Substitutions in a nanobody against a Ferroglobus serine/threonine protein kinase

The starting design was a 114-residue nanobody, modeled against a serine/threonine protein kinase from Ferroglobus. All structures and binding outcomes described here were computed, and none was measured. Residues are numbered sequentially along each chain, without an antibody numbering scheme.

Target sequence: MPKGRHSVVEFKNGVAVKKFKKELKLNFWKEAYFLTILQPFKFVPRLYKVYPEKLEIHMERLEGIPIGKYIENGFDERVLEALKICRILDRLGINKEEMTHPDKHVIIGERVWFIDFERGVLREKPANVTQFSIYLAKKLGKNDWGGLSSLLRNYKRRFDEESFKKILEFFTR

Starting design: DVQLQESGGGLVQAGGSLRLSCAASGSVSSLYVMGWWRQAPGKEREFVARIVIQGLINLADSVKGRFTISIDSAENTLALQMNRLKPEDTAVYYCFAANLFEYWGQGTQVTVSS

Co-folded model of the target and the binder:
């Protein structure tokens, strides 16, 4: 088991059991809260039950591979879908955190899932799209950093669909 | 599709209150967020408040403690209660909503005089 501040995930058949240490009670409630809020969007694990007394969350076990490995085969419709999910999170005011290093927090299978919301925070203008775009550019070997930086700055300022579409175009052309 | 209509803007003295309303019509059942943005003359549009359909609320730091956002889901009406208004709150206030698409109202003017 990792030491320190990490939660632990165990698997029982088709169920993922995420367990939190006593000192991670805030992280437990954040995970439970965001997972609950996001259930209608179908890009998070199905939530089965929350056990506050045990600091446990029981959820769907996902069948897929982490985006860090998946993206080695390049950009495709699944990766595009992940970027669009980042836009949804931005609109919701939910900043997932660490989206410049999402390698194990985005799962690609029959659909795209985002996991690990225990460090999520609320922000006026979340950075999910911008951080994930930086990650994509690095992984895909994009070298037009000036062009991307300009698009991301504009998106951060405008925070609208038009500026988001230009980021999508950067990755699809 | 979704149409948004703002109302409730006007002229008010500093320290006063206004209540903005935004009526949503059309395919409203698919909306997952509604909110308010504002734009003062010569400035960029800025975030004011948002509410996610399940009750998650964000407010801009500049309005926390003074503004309250709420939604009447039976009437699909978003409200912004603005208290202790300051001249700096003077702007056109736009209602915002989203599903797969973004929807904006036409805006309503709020003017706060000293």
């Amino acid at each position: 088991m990792p030491k320190g501040r990490h939660s632990v995930v165990e698997f029982k058949n088709g169920v993922a059991v995420k367990k939190f240490k006593k000192e991670l009670k805030l992280n437990f409630w954040k995970e439970a809260y965001f997972l609950t809020i996001l259930q209608p969007f179908k890009f998070v694990p199905r939530l089965y039950k929350v056990y506050p007394e045990k600091l446990e969350i029981h959820m769907e076990r996902l069948e897929g591979i982490p985006i860090g490995k998946y993206i080695e085969n390049g950009f495709d419709e699944r990766v595009l879908e992940a970027l669009k999910i980042c836009r949804i999170l931005d609109r919701l005011g939910i900043n997932k955190e660490e989206m410049t290093h999402p390698d194990k927090h985005v799962i690609i299978g029959e659909r795209v899932w985002f996991i690990d919301f225990e460090r999520g925070v609320l922000r006026e203008k979340p950075a999910n799209v911008t951080q994930f775009s930086i990650y994509l550019a690095k992984k895909l070997g994009k070298n037009d950093w000036g062009g991307l930086s300009s698009l991301l700055r504009n998106y951060k300022r405008r925070f609208d669909e038009e500026s988001f579409k230009k980021i999508l175009e950067f990755f699809t052309r | 599709d979704v149409q948004l209509q703002e109302s409730g803007g006007g002229l008010v003295q500093a320290g006063g209150s206004l209540r903005l309303s935004c009526a949503a019509s059309g395919s409203v059942s698919s909306l997952y967020v509604m909110g308010w943005w504002r734009q003062a003359p010569g400035k960029e549009r800025e975030f004011v408040a948002r509410i996610v359909i399940q009750g998650l609320i964000n407010l801009a730091d500049s309005v926390k403690g003074r503004f309250t956002i709420s939604i009447d889901s039976a009437e699909n009406t978003l409200a912004l209660q603005m208290n202790r208004l300051k001249p700096e709150d003077t702007a056109v206030y736009y209602c915002f909503a989203a599903n797969l698409f973004e929807y904006w109202g036409q805006g309503t003017q709020v003017t706060v005089s000293s």

The binder sat across several target helices and their neighboring loops. Its Y32 in CDR1 lay against target F41, I88, R91 and L92. In CDR2, R50 hydrogen-bonded to the target backbone, while V52, Q54 and L56 met a mostly hydrophobic surface. In CDR3, E102 formed salt bridges with target R87 and R91. From the framework, W37 rested on target K125 and F159, F47 and D61 met E124, and E44 paired with R157.

The first design modeled E102R in CDR3, which appeared to impair binding severely. Besides its salt bridges, the glutamate had hydrogen-bonded to the backbone of target E161. With arginine there was no reliable pose, probably because a positive charge now faced target R87 and R91.

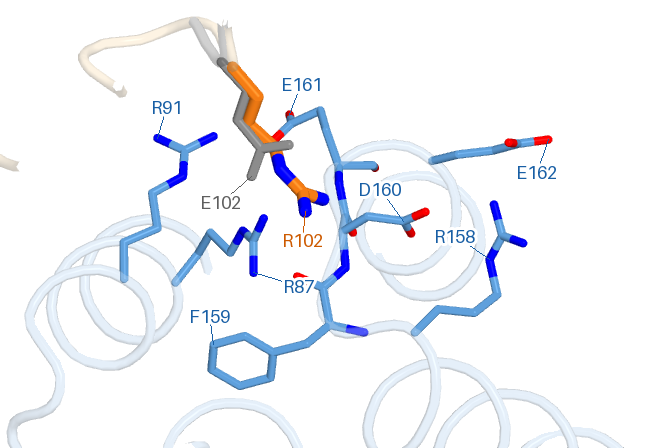
E102R overlaid on the earlier pose near target R87, R91 and E161, with the old side chain gray, the new one orange and target residues blue. The close-ups each come from a single predicted structure, whose polar contacts are dashed; the text counts only contacts that most of the models share.

With L56P in CDR2, the binder's predicted hold tightened. Leucine had contacted target Y33, I94 and L122, and proline exchanged I94 for I37 while keeping the other two. Its compact ring may have fitted this hydrophobic patch better or steadied the loop. Although binder D61 lost its backbone hydrogen bond to target E124, this became the working design.

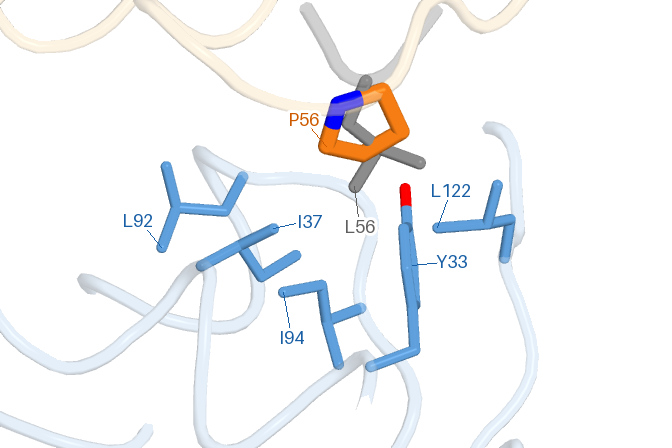
L56P among target Y33, I37, I94 and L122.

R50N in CDR2 rendered the binder far less sticky in the model. Arginine had lain against target L92 and G93 and hydrogen-bonded to the backbones of R91, R123 and E124. The variant had no dependable placement, and asparagine was probably too short to bridge those two stretches of chain.

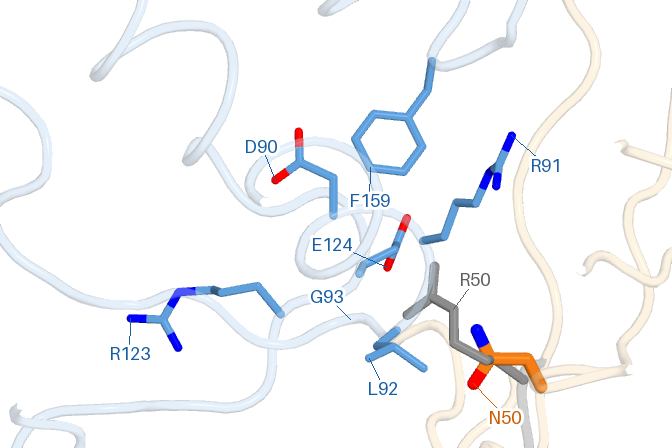
R50N overlaid on the earlier pose near target R91, R123 and E124.

Predicted binding with R50Y and E102W together worsened greatly. These aromatic side chains replaced both the CDR2 arginine that held the target backbone and the CDR3 acid that paired with target R87 and R91. No convincing pose emerged, and the loss could not be divided between the substitutions.

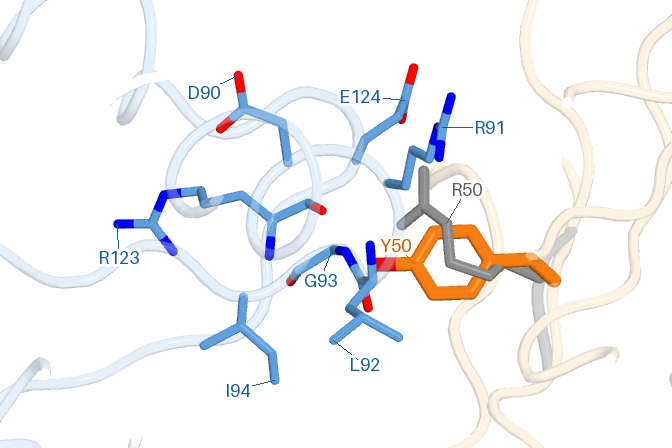
R50Y overlaid on the earlier pose near target R91, L92, R123 and E124.

Following I57V and N58E in CDR2, the target was expected to be bound far worse than by the working design. I57 had only grazed target L122, and N58 had grazed G93, L122 and R123. Such light contacts did not explain why the variant lacked a reliable pose, though the new acid may have been unfavorable near target E124.

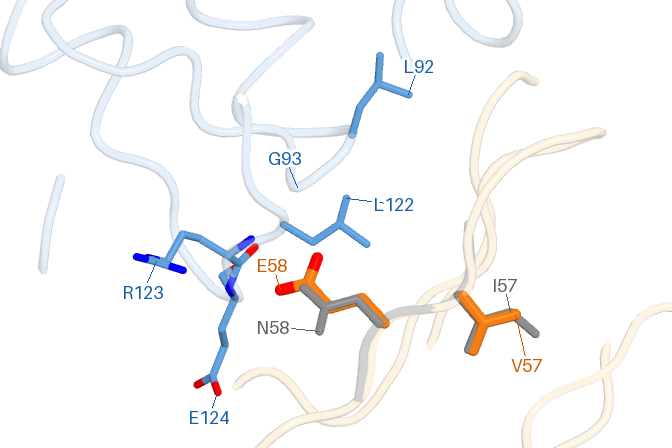
I57V and N58E overlaid on the earlier pose near target L122, R123 and E124.

The next design modeled L100E in CDR3, which appeared to enhance binding. Both leucine and glutamate only brushed target R91, but binder D61 regained its backbone hydrogen bond to target E124. An acid may have suited the positive surroundings better, although no new salt bridge appeared. L100E joined L56P in the working design.

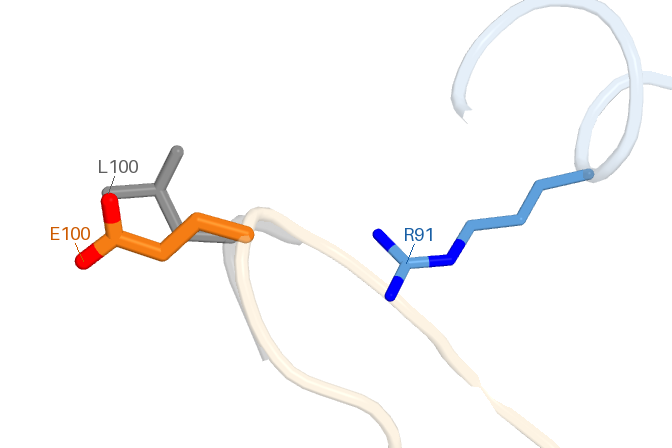
L100E beside target R91.

With R50Y alone, the predicted hold loosened. The binder adopted a different pose, in which the tyrosine lay against target W29, V50 and P52. Tyrosine presumably could not reproduce the hydrogen bonds from arginine to the backbones of target R91, R123 and E124, which seemed to fix the original orientation.

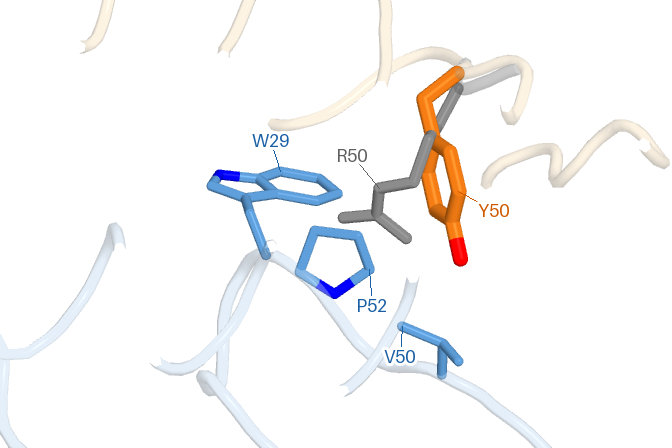
R50Y near target W29, V50 and P52, with the old binder overlaid on the new pose.

P56K in CDR2 made the binder much less sticky in the prediction. Proline had nestled against target Y33, I37 and L122, whereas lysine gave no trustworthy pose. Since both leucine and proline had been accommodated, a long, charged side chain was probably a poor match for this hydrophobic patch.

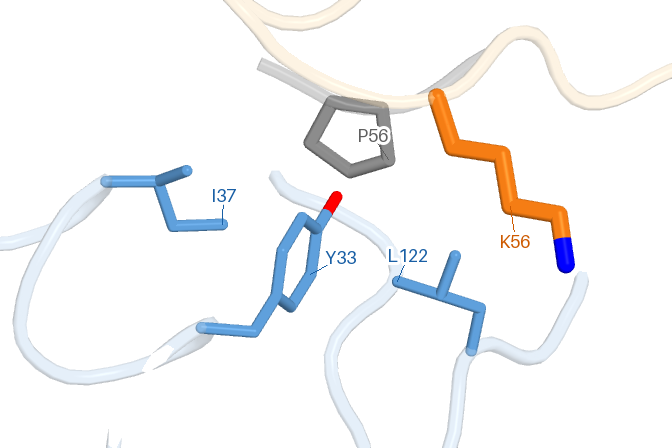
P56K near target Y33, I37 and L122.

Computed binding with Y32R in CDR1 worsened sharply. Tyrosine had covered target F41, I88, R91 and L92 and hydrogen-bonded to R91, while arginine reached only P40 and F41. Binder V33 gained contact with target L92, but binder E102 stopped packing against target E161. The arginine probably filled the hydrophobic site poorly and may have been repelled by R91.

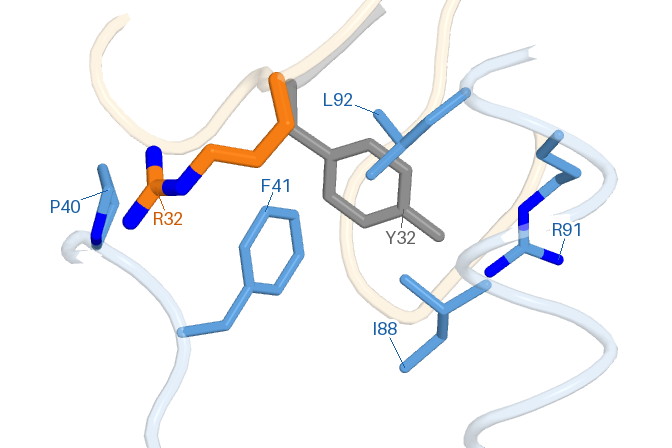
Y32R among target P40, F41, I88, R91 and L92.

Following V52T in CDR2, the target was predicted to be bound far worse than by the working design. Threonine still contacted target L92, as valine had, and binder Q54 settled against target I37. However, binder P56 lost target Y33, and D61 lost its bond to target E124. A hydroxyl beside the leucine may have been costly to bury and shifted the loop.

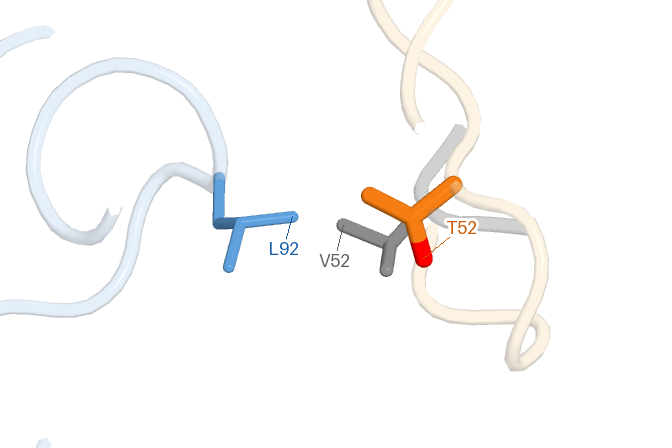
V52T against target L92.

The next design modeled Y32E in CDR1, which appeared to impair binding severely. No reliable pose remained once tyrosine's contacts with target F41, I88, R91 and L92 were removed. Both charges had now fared badly here, suggesting that the ring's hydrophobic coverage mattered more than complementing the charge of R91.

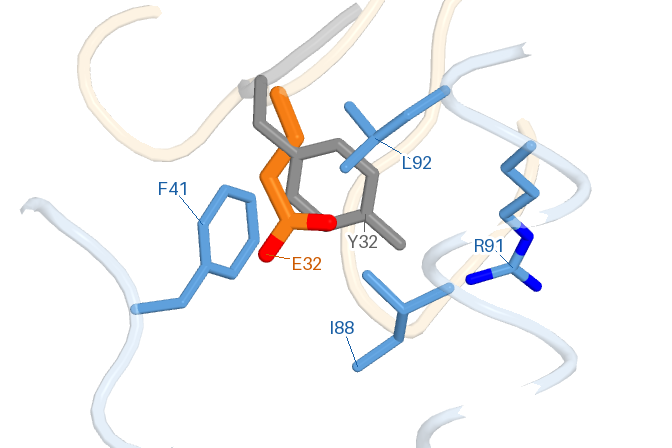
Y32E overlaid on the earlier pose near target F41, I88, R91 and L92.

With R50M and E102R together, the modeled hold loosened drastically. Methionine could not supply arginine's hydrogen bonds to the target backbone, and R102 again set a positive charge against target R87 and R91. The binder had no settled placement, but E102R alone had already done that, so methionine's share was unknown.

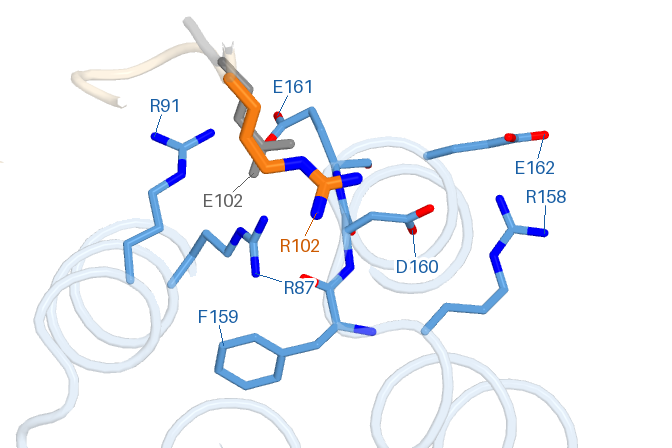
E102R overlaid on the earlier pose near target R87, R91 and E161.

V33S in CDR1 left the binder far less sticky by prediction. Valine had made only slight contact with target R91 and L92, which did not account for the absence of a credible pose with serine. It may have supported the binder's own structure next to Y32.

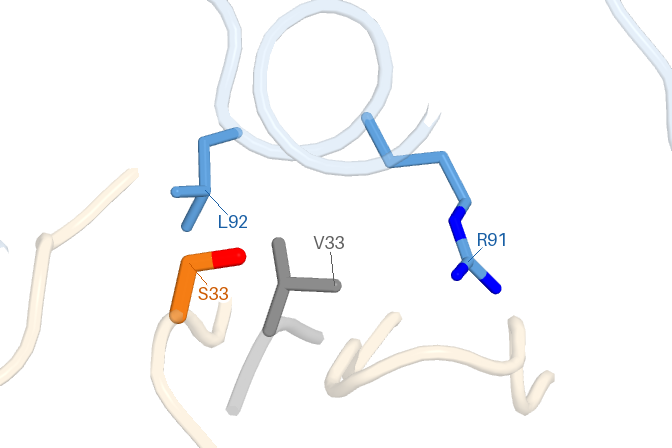
V33S overlaid on the earlier pose near target R91 and L92.

Predicted binding with N58P in CDR2 worsened greatly. Asparagine had skimmed target L122, R123 and E124, while proline kept no consistent contact, and binder R50 no longer rested on target G93. Proline lacks a backbone NH and restricts the chain, so it may have distorted this part of CDR2.

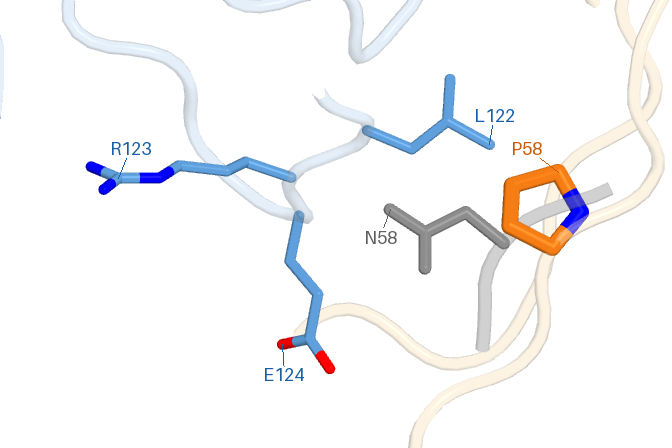
N58P near target L122, R123 and E124.

Following F101V in CDR3, the target was expected to be bound about as well as by the working design. Neither side chain made lasting contact with the target, which probably explained the tolerance. The substitution was not carried forward.

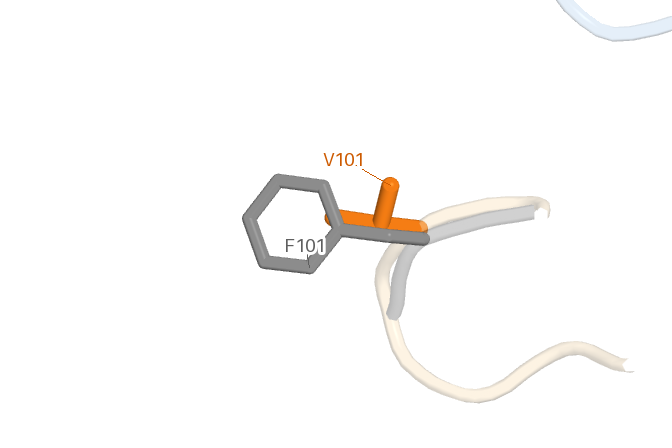
F101V, with no target residue close enough to be drawn.

The next design modeled Q54N in CDR2 with E102D in CDR3, and the pair appeared to enhance binding. N54 only grazed target I37, as Q54 had in the working design. D102 kept both salt bridges with target R87 and R91 and made hydrogen bonds to E161 involving both backbones. Binder A98 also came to rest on target R91, and the backbone of E100 hydrogen-bonded to it. The shorter acid may have drawn CDR3 closer, but neither substitution was tested alone. Both entered the working design.

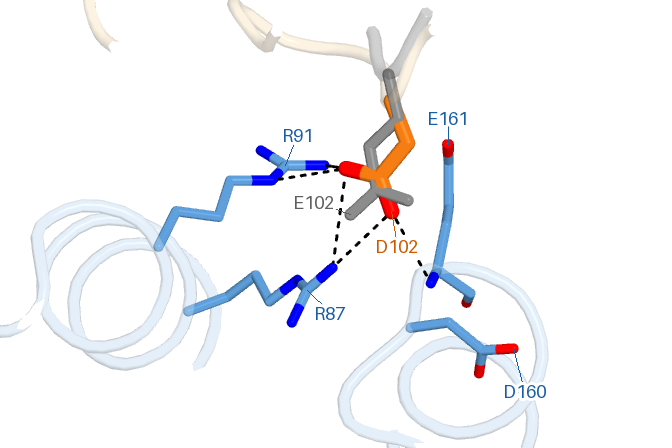
E102D beside target R87, R91 and E161.

With N58T in CDR2, the predicted hold tightened. In the working design at that point, asparagine hydrogen-bonded to the backbone of target R123, whereas threonine only brushed L122 and R123, so the contacts did not explain the gain. Threonine favors an extended backbone and may have supported the local structure in a way proline could not. N58T was carried forward.

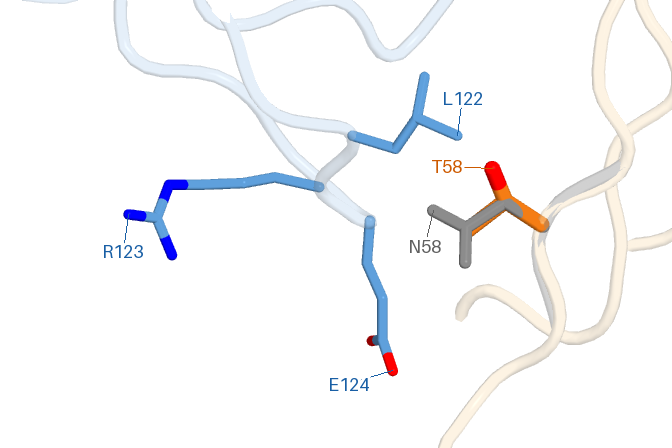
N58T near target L122, R123 and E124.

V33A in CDR1 with E100W in CDR3 rendered the binder much less sticky in the model. Alanine still grazed target R91 but lost valine's light contact with L92. Tryptophan kept the backbone hydrogen bond to R91 and added contact with target I88. Trimming V33 and removing the acid were both plausible causes, given the earlier designs, but they were not separated.

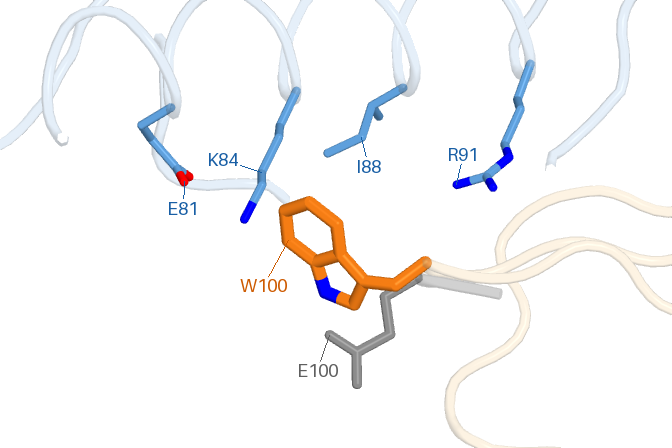
E100W near target K84, I88 and R91.

The best design overall carried Q54N, L56P, N58T, L100E and E102D. It was predicted to bind far better than the starting design, and its interface was modeled with confidence.

Final design: DVQLQESGGGLVQAGGSLRLSCAASGSVSSLYVMGWWRQAPGKEREFVARIVINGPITLADSVKGRFTISIDSAENTLALQMNRLKPEDTAVYYCFAANEFDYWGQGTQVTVSS

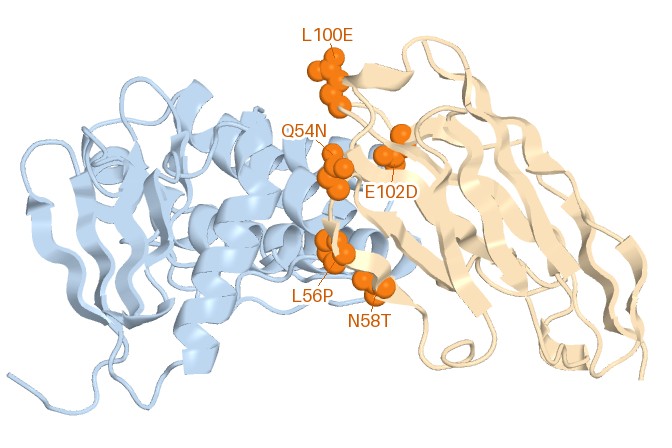
The whole final complex, with the target pale blue, the binder pale orange and side chains that differ from the start as orange spheres.

The predictions favored a binder organized around target R91 and L92. They favored tyrosine at binder position 32 to cover F41, I88 and L92, arginine at 50 to reach the backbones of R91, R123 and E124, and an acid at 102 to pair with R87 and R91, with aspartate in the best design. The hydrophobic surface suited valine at 52 against L92 and proline at 56 against Y33, I37 and L122. At the margins, valine at 33, threonine at 58 and glutamate at 100 were preferred, while 101 tolerated a smaller side chain. Binder W37, E44, F47 and D61 supplied framework contacts but were never varied.

The predictions argued against replacing R50, placing either charge at 32, or putting a positive charge at 56 or 102. They also disfavored small polar side chains at 33 and 52, and proline at 58.